# Fitting a minibinder to a DUF192 domain-containing protein

How does a small protein grip a surface that mixes exposed backbone, aromatic rings and charged side chains? The backbone needs well-aligned hydrogen-bond partners, the rings need nonpolar cover, and the charges are costly to pull away from water. This site on a DUF192 domain-containing protein presents all three demands to a 64-residue minibinder. Every structure and binding change described here comes from computation, not experiment.

The target sequence: MMKTSFLFGLFLLLAGCQTTPHQVSINEVTFQVSLAEDDNSRAMGLMYKKSLPPDAGMLFIFPDSRPRAFWMKNTLIPLDILYFNHNKILVSIQADVPPCRNTTSRCPNYPSEKPAQYVLEINAGLADKYGFKVGDELILDLKK

The starting binder: MKDLPLTPEEKERLKKLAADYFVGGGGTSDMPIEDVIEFLAELILEEEDKKFVLEIRKRYEALQ

Folding the sequences together gives this model.
């Protein structure tokens, strides 16, 4: 009596349903981003990173829209810093910001000059390459 | 050289303001307090915070 087809139900785990990268887009150009949403992660930023993939970045999220400044101490790669207001509109660009590794002198900071609630850091040169300009919209696709 | 005379409450308030405005660099933990004061004084702050920072800067300038 053969009554148990133990079909080894291969549960195909849909790995894509458990974790997905956060993404942002500007003018249909998409970046894979890590998030900095608290004081500590925003302070850390991209410090000590030796490289950043061409389609990667970091999105900084504040609870409000205020003038911001990025301090480049221990940031080892050159960056473009994009500042967005509470409506997710690009209001300021600090392009081609050089790294700062100097332990014997002060590292510069790079202000938004206008109130910003979102800051996007990407590899230097990409804002120029893609033609990002003041007035462009940041579209968030943040995964849960 | 004399250190700027700040109460613990004033130091904490400056640290909180810096965390609201600065990104990267480990925050202000390694930034000299004089640099924090100068940077915050150059920003557009809410009026109450601006008065506080400008008062602290005035004390710093008086020690020069």
């Amino acid at each position: 009596m053969m009554k148990t087809s133990f079909l080894f139900g291969l549960f195909l785990l849909l790995a894509g349903c458990q974790t997905t990268p956060h993404q942002v887009s500007i003018n249909e150009v998409t970046f894979q981003v890590s998030l900095a949403e608290d004081d500590n992660s925003r302070a850390m930023g991209l410090m000590y990173k030796k490289s950043l993939p061409p389609d990667a970045g970091m999105l900084f999220i504040f609870p409000d829209s205020r003038p911001r400044a990025f301090w480049m101490k221990n940031t080892l790669i050159p960056l473009d810093i994009l500042y967005f207001n509470h409506n997710k509109i690009l209001v300021s660009i600090q392009a081609d910001v050089p790294p700062c590794r100097n332990t014997t002198s002060r590292c510069p900071n790079y202000p938004s000059e206008k109130p910003a609630q979102y800051v996007l850091e990407i590899n230097a040169g990409l804002a120029d390459k893609y033609g990002f300009k003041v007035g462009d919209e940041l579209i968030l696709d943040l995964k849960k | 050289m004399k250190d700027l005379p700040l109460t613990p409450e004033e130091k904490e308030r400056l640290k909180k303001l810096a965390a609201d405005y600065f990104v990267g660099g480990g925050g202000t933990s390694d930034m000299p307090i004089e640099d924090v004061i100068e940077f915050l004084a150059e920003l557009i702050l809410e009026e109450e915070d601006k008065k506080f920072v400008l008062e602290i800067r005035k004390r710093y300038e008086a020690l020069q």

The binder's first helix runs into a glycine-rich loop. Along this stretch, Tyr21 and Val23 through Gly26 form backbone hydrogen bonds with the target's Ala69, Trp71, Arg42 and Ala43. Acidic binder residues nearby pair with the target's Arg66, Lys73 and Arg106. Each round modifies the best design so far, called the template, and is judged against it.

## 1. What does a serine do at loop position 27?

The substitution p.Gly27Ser is predicted to be neutral, so the template stays. The glycine grazes the target's Ala43 and Trp71, whereas serine settles against Ala43. Meanwhile, the binder's Asp30 loses its salt bridge to target Lys73, and its Asp35 stops resting against target Arg106. The gain and losses may cancel.

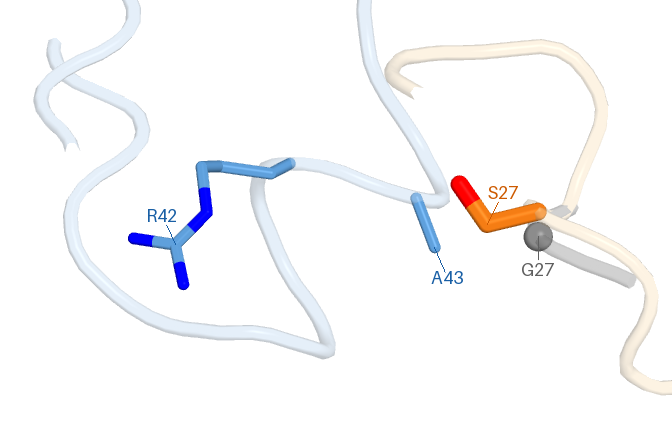
Here p.Gly27Ser appears near Arg42 and Ala43, with the old side chain gray, the new one orange and target residues blue. These views use one predicted model apiece and draw its polar contacts as dashes; the discussion ignores those that don't recur across predictions.

## 2. What follows from changing two leucines at the end of helix 2?

With p.Leu43Met/p.Leu45Glu, predicted affinity rises, and this becomes the template. Leu43 only brushes the target's Pro67, while the longer, more flexible methionine lies against its ring. Loop position 45 has no lasting target contact as either residue. Better nonpolar packing is a plausible explanation, though this round cannot separate the two substitutions.

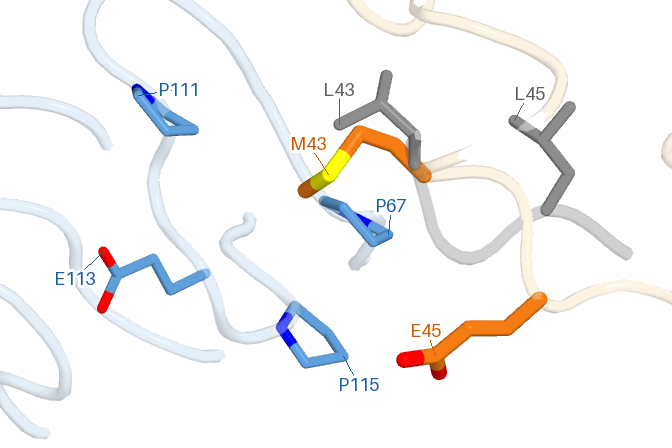
The p.Leu43Met/p.Leu45Glu pair is shown with target Pro67, Pro111, Glu113 and Pro115.

## 3. How do isoleucine at 20 and serine at 25 fare together?

The p.Asp20Ile/p.Gly25Ser variant is predicted to bind more weakly and is dropped. In the template, Asp20 in helix 1 forms a salt bridge with target Arg66 and a backbone hydrogen bond to Arg68. Gly25 bonds through its backbone to target Ala43 and Trp71. The variant cannot be placed reliably, so its contacts are unknown and either substitution could be responsible.

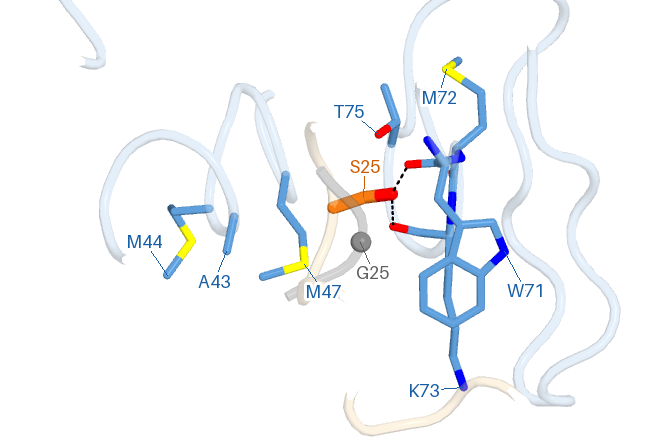
This view shows p.Gly25Ser among target Ala43, Met47, Trp71 and Lys73.

## 4. What about phenylalanine at 23 with glutamine at 32?

Predicted affinity falls sharply with p.Val23Phe/p.Pro32Gln, and the template stands. Val23 nestles among the target's Phe60, Phe62 and Phe70 while its backbone pairs with Ala69 and Trp71. Pro32, later in the loop, rests on target Ser105. No trustworthy pose emerges for the variant. A new ring may overcrowd the aromatic pocket, but losing proline could also loosen the loop.

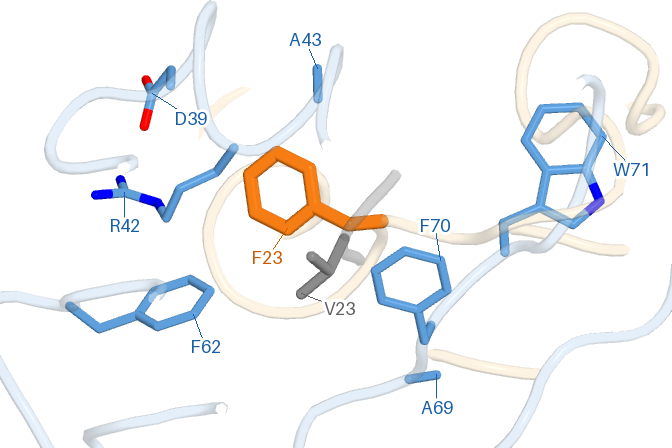
The p.Val23Phe substitution is overlaid on the earlier pose, near target Arg42, Phe62, Phe70 and Trp71.

## 5. How does the loop respond to aliphatic residues at 30 and 31?

The pair p.Asp30Leu/p.Met31Ile is predicted to be strongly deleterious and is discarded. The template's Asp30 pairs with target Lys73, and its Met31 lies against Trp71. Leucine cannot form that salt bridge, and branched isoleucine may follow the tryptophan ring less easily than methionine. With the variant's placement uncertain, both explanations remain guesses.

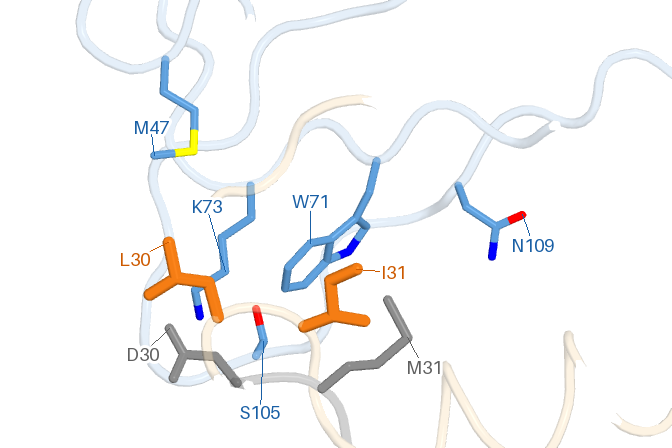
The p.Asp30Leu/p.Met31Ile pair appears beside target Trp71, Lys73 and Ser105.

## 6. Does the length of the acid at 35 matter?

Predicted binding is essentially unchanged by p.Asp35Glu, which is not kept. In this template, Asp35 on helix 2 makes only glancing contact with target Arg106, and glutamate finds no steady partner. There is probably little interaction here to lose.

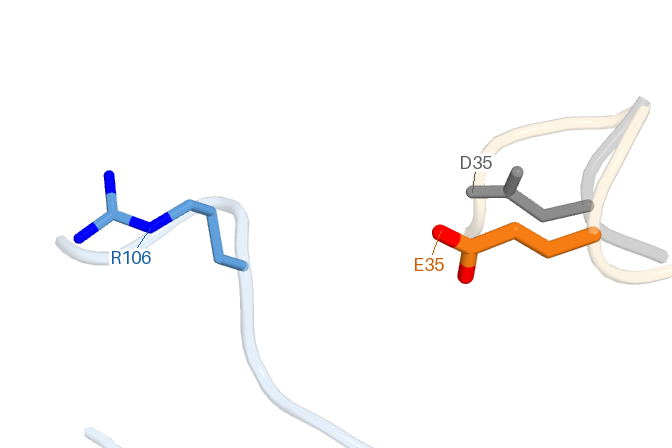
The p.Asp35Glu substitution is drawn with target Arg106.

## 7. What happens when serine at 25 accompanies glutamate at 32?

The combination p.Gly25Ser/p.Pro32Glu is predicted to diminish binding, leaving the template in place. No dependable pose shows what becomes of Gly25's bonds to target Ala43 and Trp71, or Pro32's contact with Ser105. Both variants containing Ser25 fare worse, which suggests that this position needs glycine's small size or backbone freedom. Neither tests it alone, however.

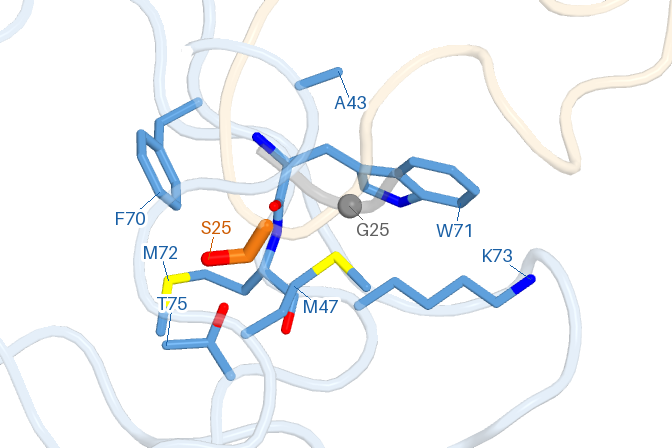
The p.Gly25Ser substitution is superimposed on the earlier pose, beside target Ala43, Phe70 and Trp71.

## 8. What does trading an acid for leucine do in helix 3?

The p.Asp49Leu variant is predicted to bind more tightly and becomes the template. Both residues merely skim target Arg66, but the binder's Tyr21 gains a hydrogen bond to that arginine. Direct contact does not explain the result. Replacing aspartate, a poor helix former, may help indirectly by steadying the binder.

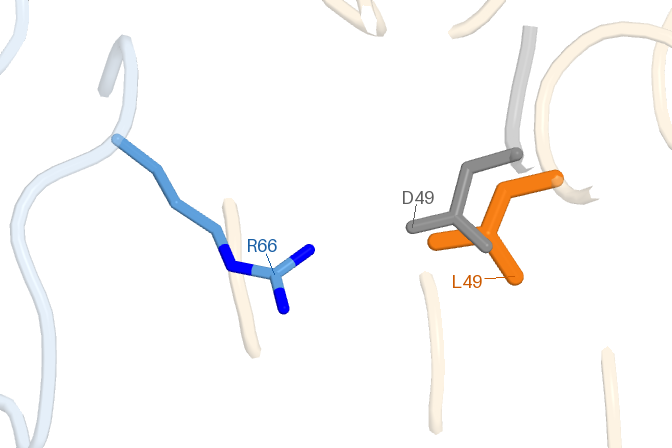
Target Arg66 is shown with p.Asp49Leu.

## 9. How much does the charge at position 20 count?

The substitution p.Asp20Ser leaves predicted affinity about level, and Asp20 stays. Serine keeps the backbone hydrogen bond to target Arg68 and removes a negative charge close to target Asp39. The binder's Ala19, however, loses contact with Asp39. The backbone bond may matter more here than the side chain.

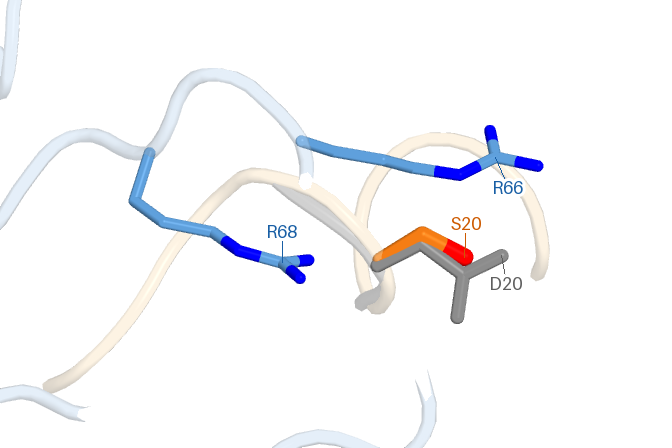
The p.Asp20Ser substitution sits beside target Arg66 and Arg68.

## 10. What comes of polar residues at 22 and 31?

With p.Phe22Thr/p.Met31Arg, the design is predicted to bind far more weakly, and the template holds. Phe22 in the loop covers target Ala69 and Asn109, whereas threonine only just reaches Ala69 and Trp71. Arginine still lies against Trp71, as methionine does. Lost aromatic packing is a likely cost, but a new positive charge near this basic surface could also contribute.

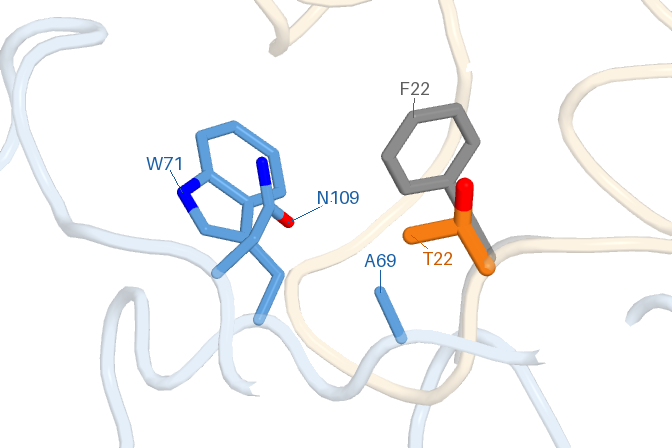
This close-up shows p.Phe22Thr with target Ala69, Trp71 and Asn109.

## 11. How does a long side chain fare at 27?

Predicted affinity falls with p.Gly27Met, so it is set aside. Methionine touches target Ala43 and Trp71 as lightly as glycine does, while the binder's Asp30 loses both its contact with Trp71 and its salt bridge to Lys73. The extra bulk seems to disturb the loop without adding useful packing.

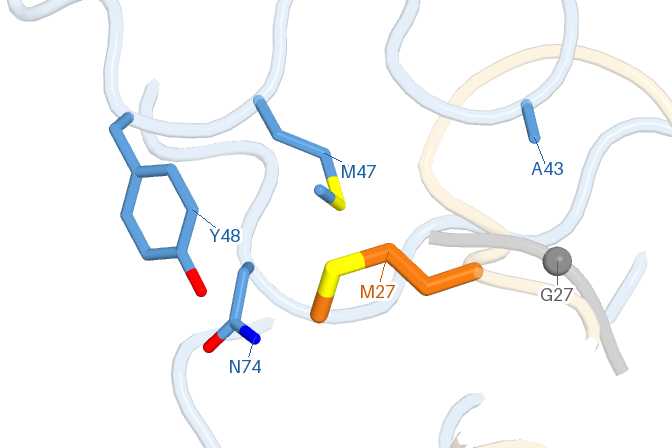
The p.Gly27Met substitution is shown with target Ala43, Met47, Tyr48 and Asn74.

## 12. And a branched side chain at 27?

The substitution p.Gly27Ile is predicted to be deleterious and is also left behind. Isoleucine does lie against target Trp71, and the binder's Lys16 gains a salt bridge to target Asp39, so the contacts do not explain the decline. Taken with methionine and serine, this suggests that the loop tolerates only small residues here.

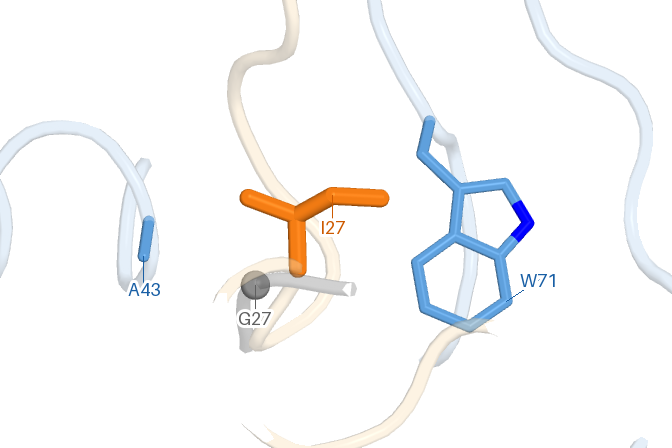
Target Ala43 and Trp71 are drawn around p.Gly27Ile.

## 13. What does alanine do in the aromatic pocket?

The substitution p.Val23Ala is predicted to boost binding and enters the template. Alanine retains target Phe60 and Phe70, exchanges contact with Phe62 for Arg42, and preserves the backbone bonds to Ala69 and Trp71. The gain comes despite the binder's Ala19 and Tyr21 losing interactions with target Asp39 and Arg66, respectively. A methyl group may let the loop seat more comfortably, consistent with the poor showing of the Phe23 variant.

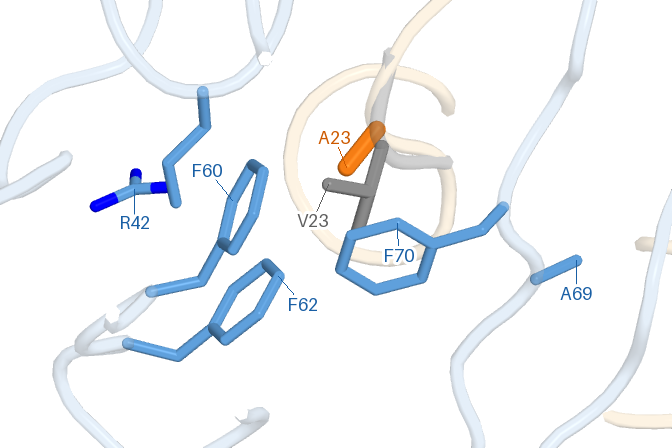
The p.Val23Ala substitution appears among target Arg42, Phe60, Phe62 and Phe70.

## 14. How does a nonpolar residue at 20 fare alone?

The predicted effect of p.Asp20Leu is neutral, and the template is unchanged. Leucine replaces the salt bridge to target Arg66 with packing, keeps the backbone bond to Arg68, and removes the like charge near Asp39. The binder's Ala19 and Tyr21 regain their interactions, and its Pro32 shifts from target Arg106 to Ser105. These trades apparently balance.

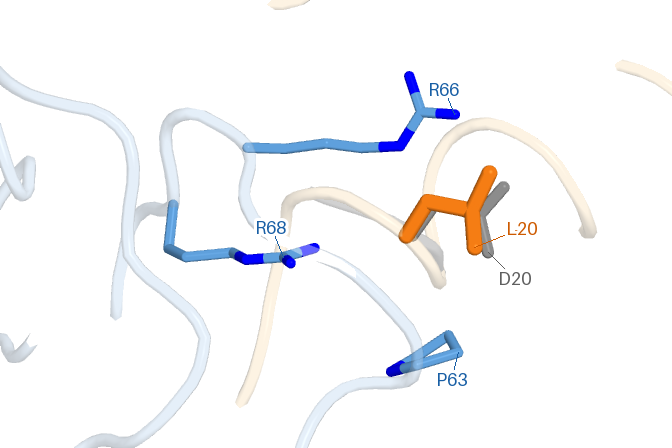
The p.Asp20Leu substitution is pictured with target Pro63, Arg66 and Arg68.

## 15. What happens when position 43 returns to leucine?

The reversion p.Met43Leu is predicted to diminish binding, so methionine stays. Firm contact with target Pro67 gives way to faint contacts with Pro67, Arg68, Ala69 and Pro111, although the binder's Ala19 regains target Asp39. Because Glu45 remains, this round isolates position 43 and supports the idea that methionine's reach helps in round 2.

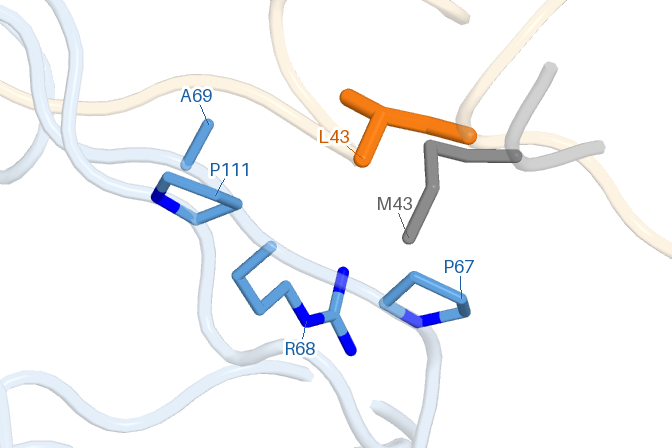
The p.Met43Leu substitution is shown near target Pro67, Arg68, Ala69 and Pro111.

## 16. What does more negative charge do in the loop?

Predicted affinity hardly moves with p.Ser29Asp/p.Asp30Glu, and neither is adopted. Position 29 has no regular target partner before or after. Glu30 preserves aspartate's contact with target Trp71 and salt bridge to Lys73, adding a backbone hydrogen bond to Ser105. Either acid seems adequate at 30.

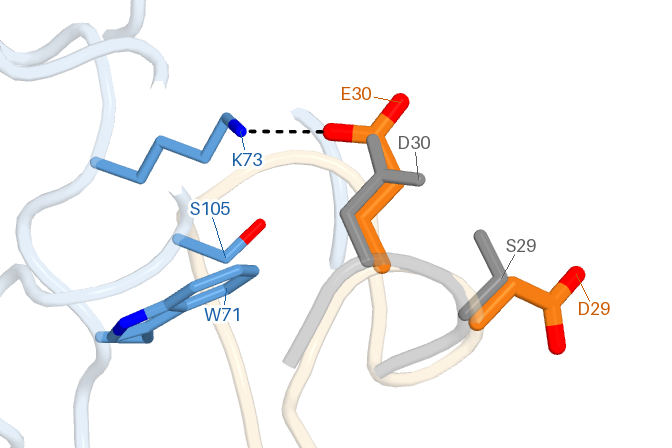
The p.Ser29Asp/p.Asp30Glu pair is drawn with target Trp71, Lys73 and Ser105.

## 17. How does serine at 27 combine with leucine at 39?

Together, p.Gly27Ser/p.Phe39Leu are predicted to be beneficial, and both join the template. On helix 2, Phe39 only grazes target Ala69, whereas leucine sits against Asn109. Ser27 remains in light contact with target Ala43 and Trp71. Elsewhere, binder Thr28 and Ala19 gain target Ala43 and Asp39, while binder Phe22, Asp30 and Pro32 lose Asn109, Lys73 and Arg106, respectively. Serine's neutral result in round 1 points toward leucine, but that test uses a different template, so the credit remains uncertain.

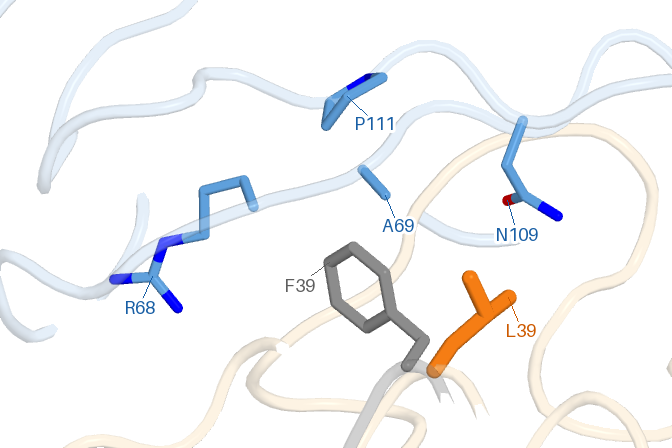
This view shows p.Phe39Leu with target Arg68, Ala69, Asn109 and Pro111.

## 18. Does leucine at 20 behave differently on this template?

Again, p.Asp20Leu is predicted to bind about as tightly as the template and is not retained. Packing replaces the salt bridge with target Arg66, and the backbone bond to Arg68 persists. Binder Tyr21 gains a hydrogen bond to Arg66 while binder Thr28 loses target Ala43. Position 20 appears fairly permissive.

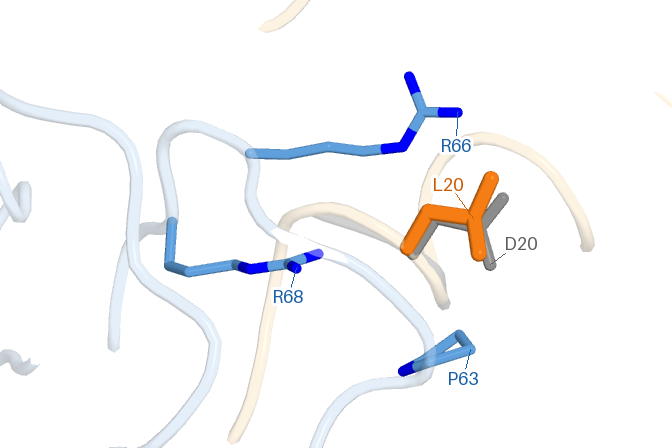
Target Pro63, Arg66 and Arg68 accompany p.Asp20Leu in this view.

## 19. How does valine compare with leucine at 49?

The substitution p.Leu49Val makes no clear difference to predicted affinity, so leucine stays. Valine gives up the light contact with target Arg66, and the binder's Glu46 loses its salt bridge to the same residue. Since valine is no great helix former either, the gain in round 8 may owe more to removing aspartate's charge than to anything specific about leucine.

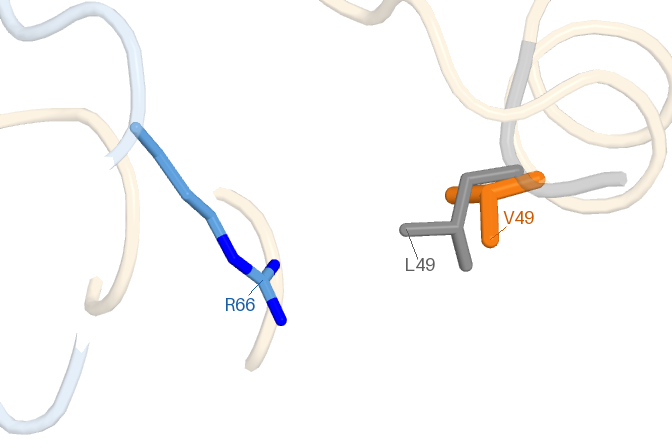
The p.Leu49Val substitution is shown alongside target Arg66.

## What does this target want from a binder?

The best design is the template from round 17, carrying p.Val23Ala/p.Gly27Ser/p.Phe39Leu/p.Leu43Met/p.Leu45Glu/p.Asp49Leu. It is predicted to bind far more tightly than the starting design, with a confidently modelled interface.

Its sequence: MKDLPLTPEEKERLKKLAADYFAGGGSTSDMPIEDVIELLAEMIEEEELKKFVLEIRKRYEALQ

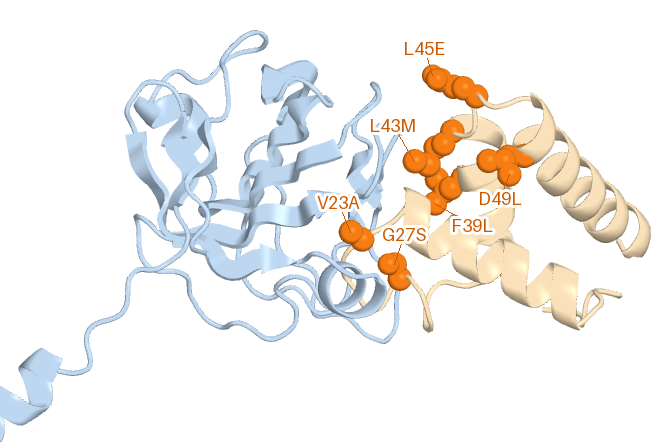
The final complex shows the target in pale blue and the binder in pale orange, with side chains that differ from the start as orange spheres.

The predictions favor a slender loop whose backbone does much of the work. Binder Tyr21, Ala23 and Gly24 through Gly26 supply the hydrogen bonds to target Ala69, Trp71, Arg42 and Ala43. Alanine is preferred to valine at 23, facing the target's phenylalanines, and glycine or serine suits 27.

Around that core, the predictions favor nonpolar cover, most clearly binder Met43 over target Pro67. Binder Phe22 against Ala69, Met31 and Pro32 against Trp71, and Leu39 against Asn109 also look worth keeping, though they are changed only in pairs. Position 49 does better with an aliphatic residue than with aspartate.

Charge at the rim seems more negotiable. Binder Asp20 and Glu46 pair with target Arg66, Glu34 and Asp35 with Arg106, and Lys16 with Asp39. Yet position 20 accepts serine or leucine, and the final design does without the salt bridge to target Lys73.

The predictions argue against bulk at binder position 27 and a return to leucine at 43. Less directly, they also discourage a large ring at 23, any side chain at 25, and polar replacements for Phe22 and Met31 together.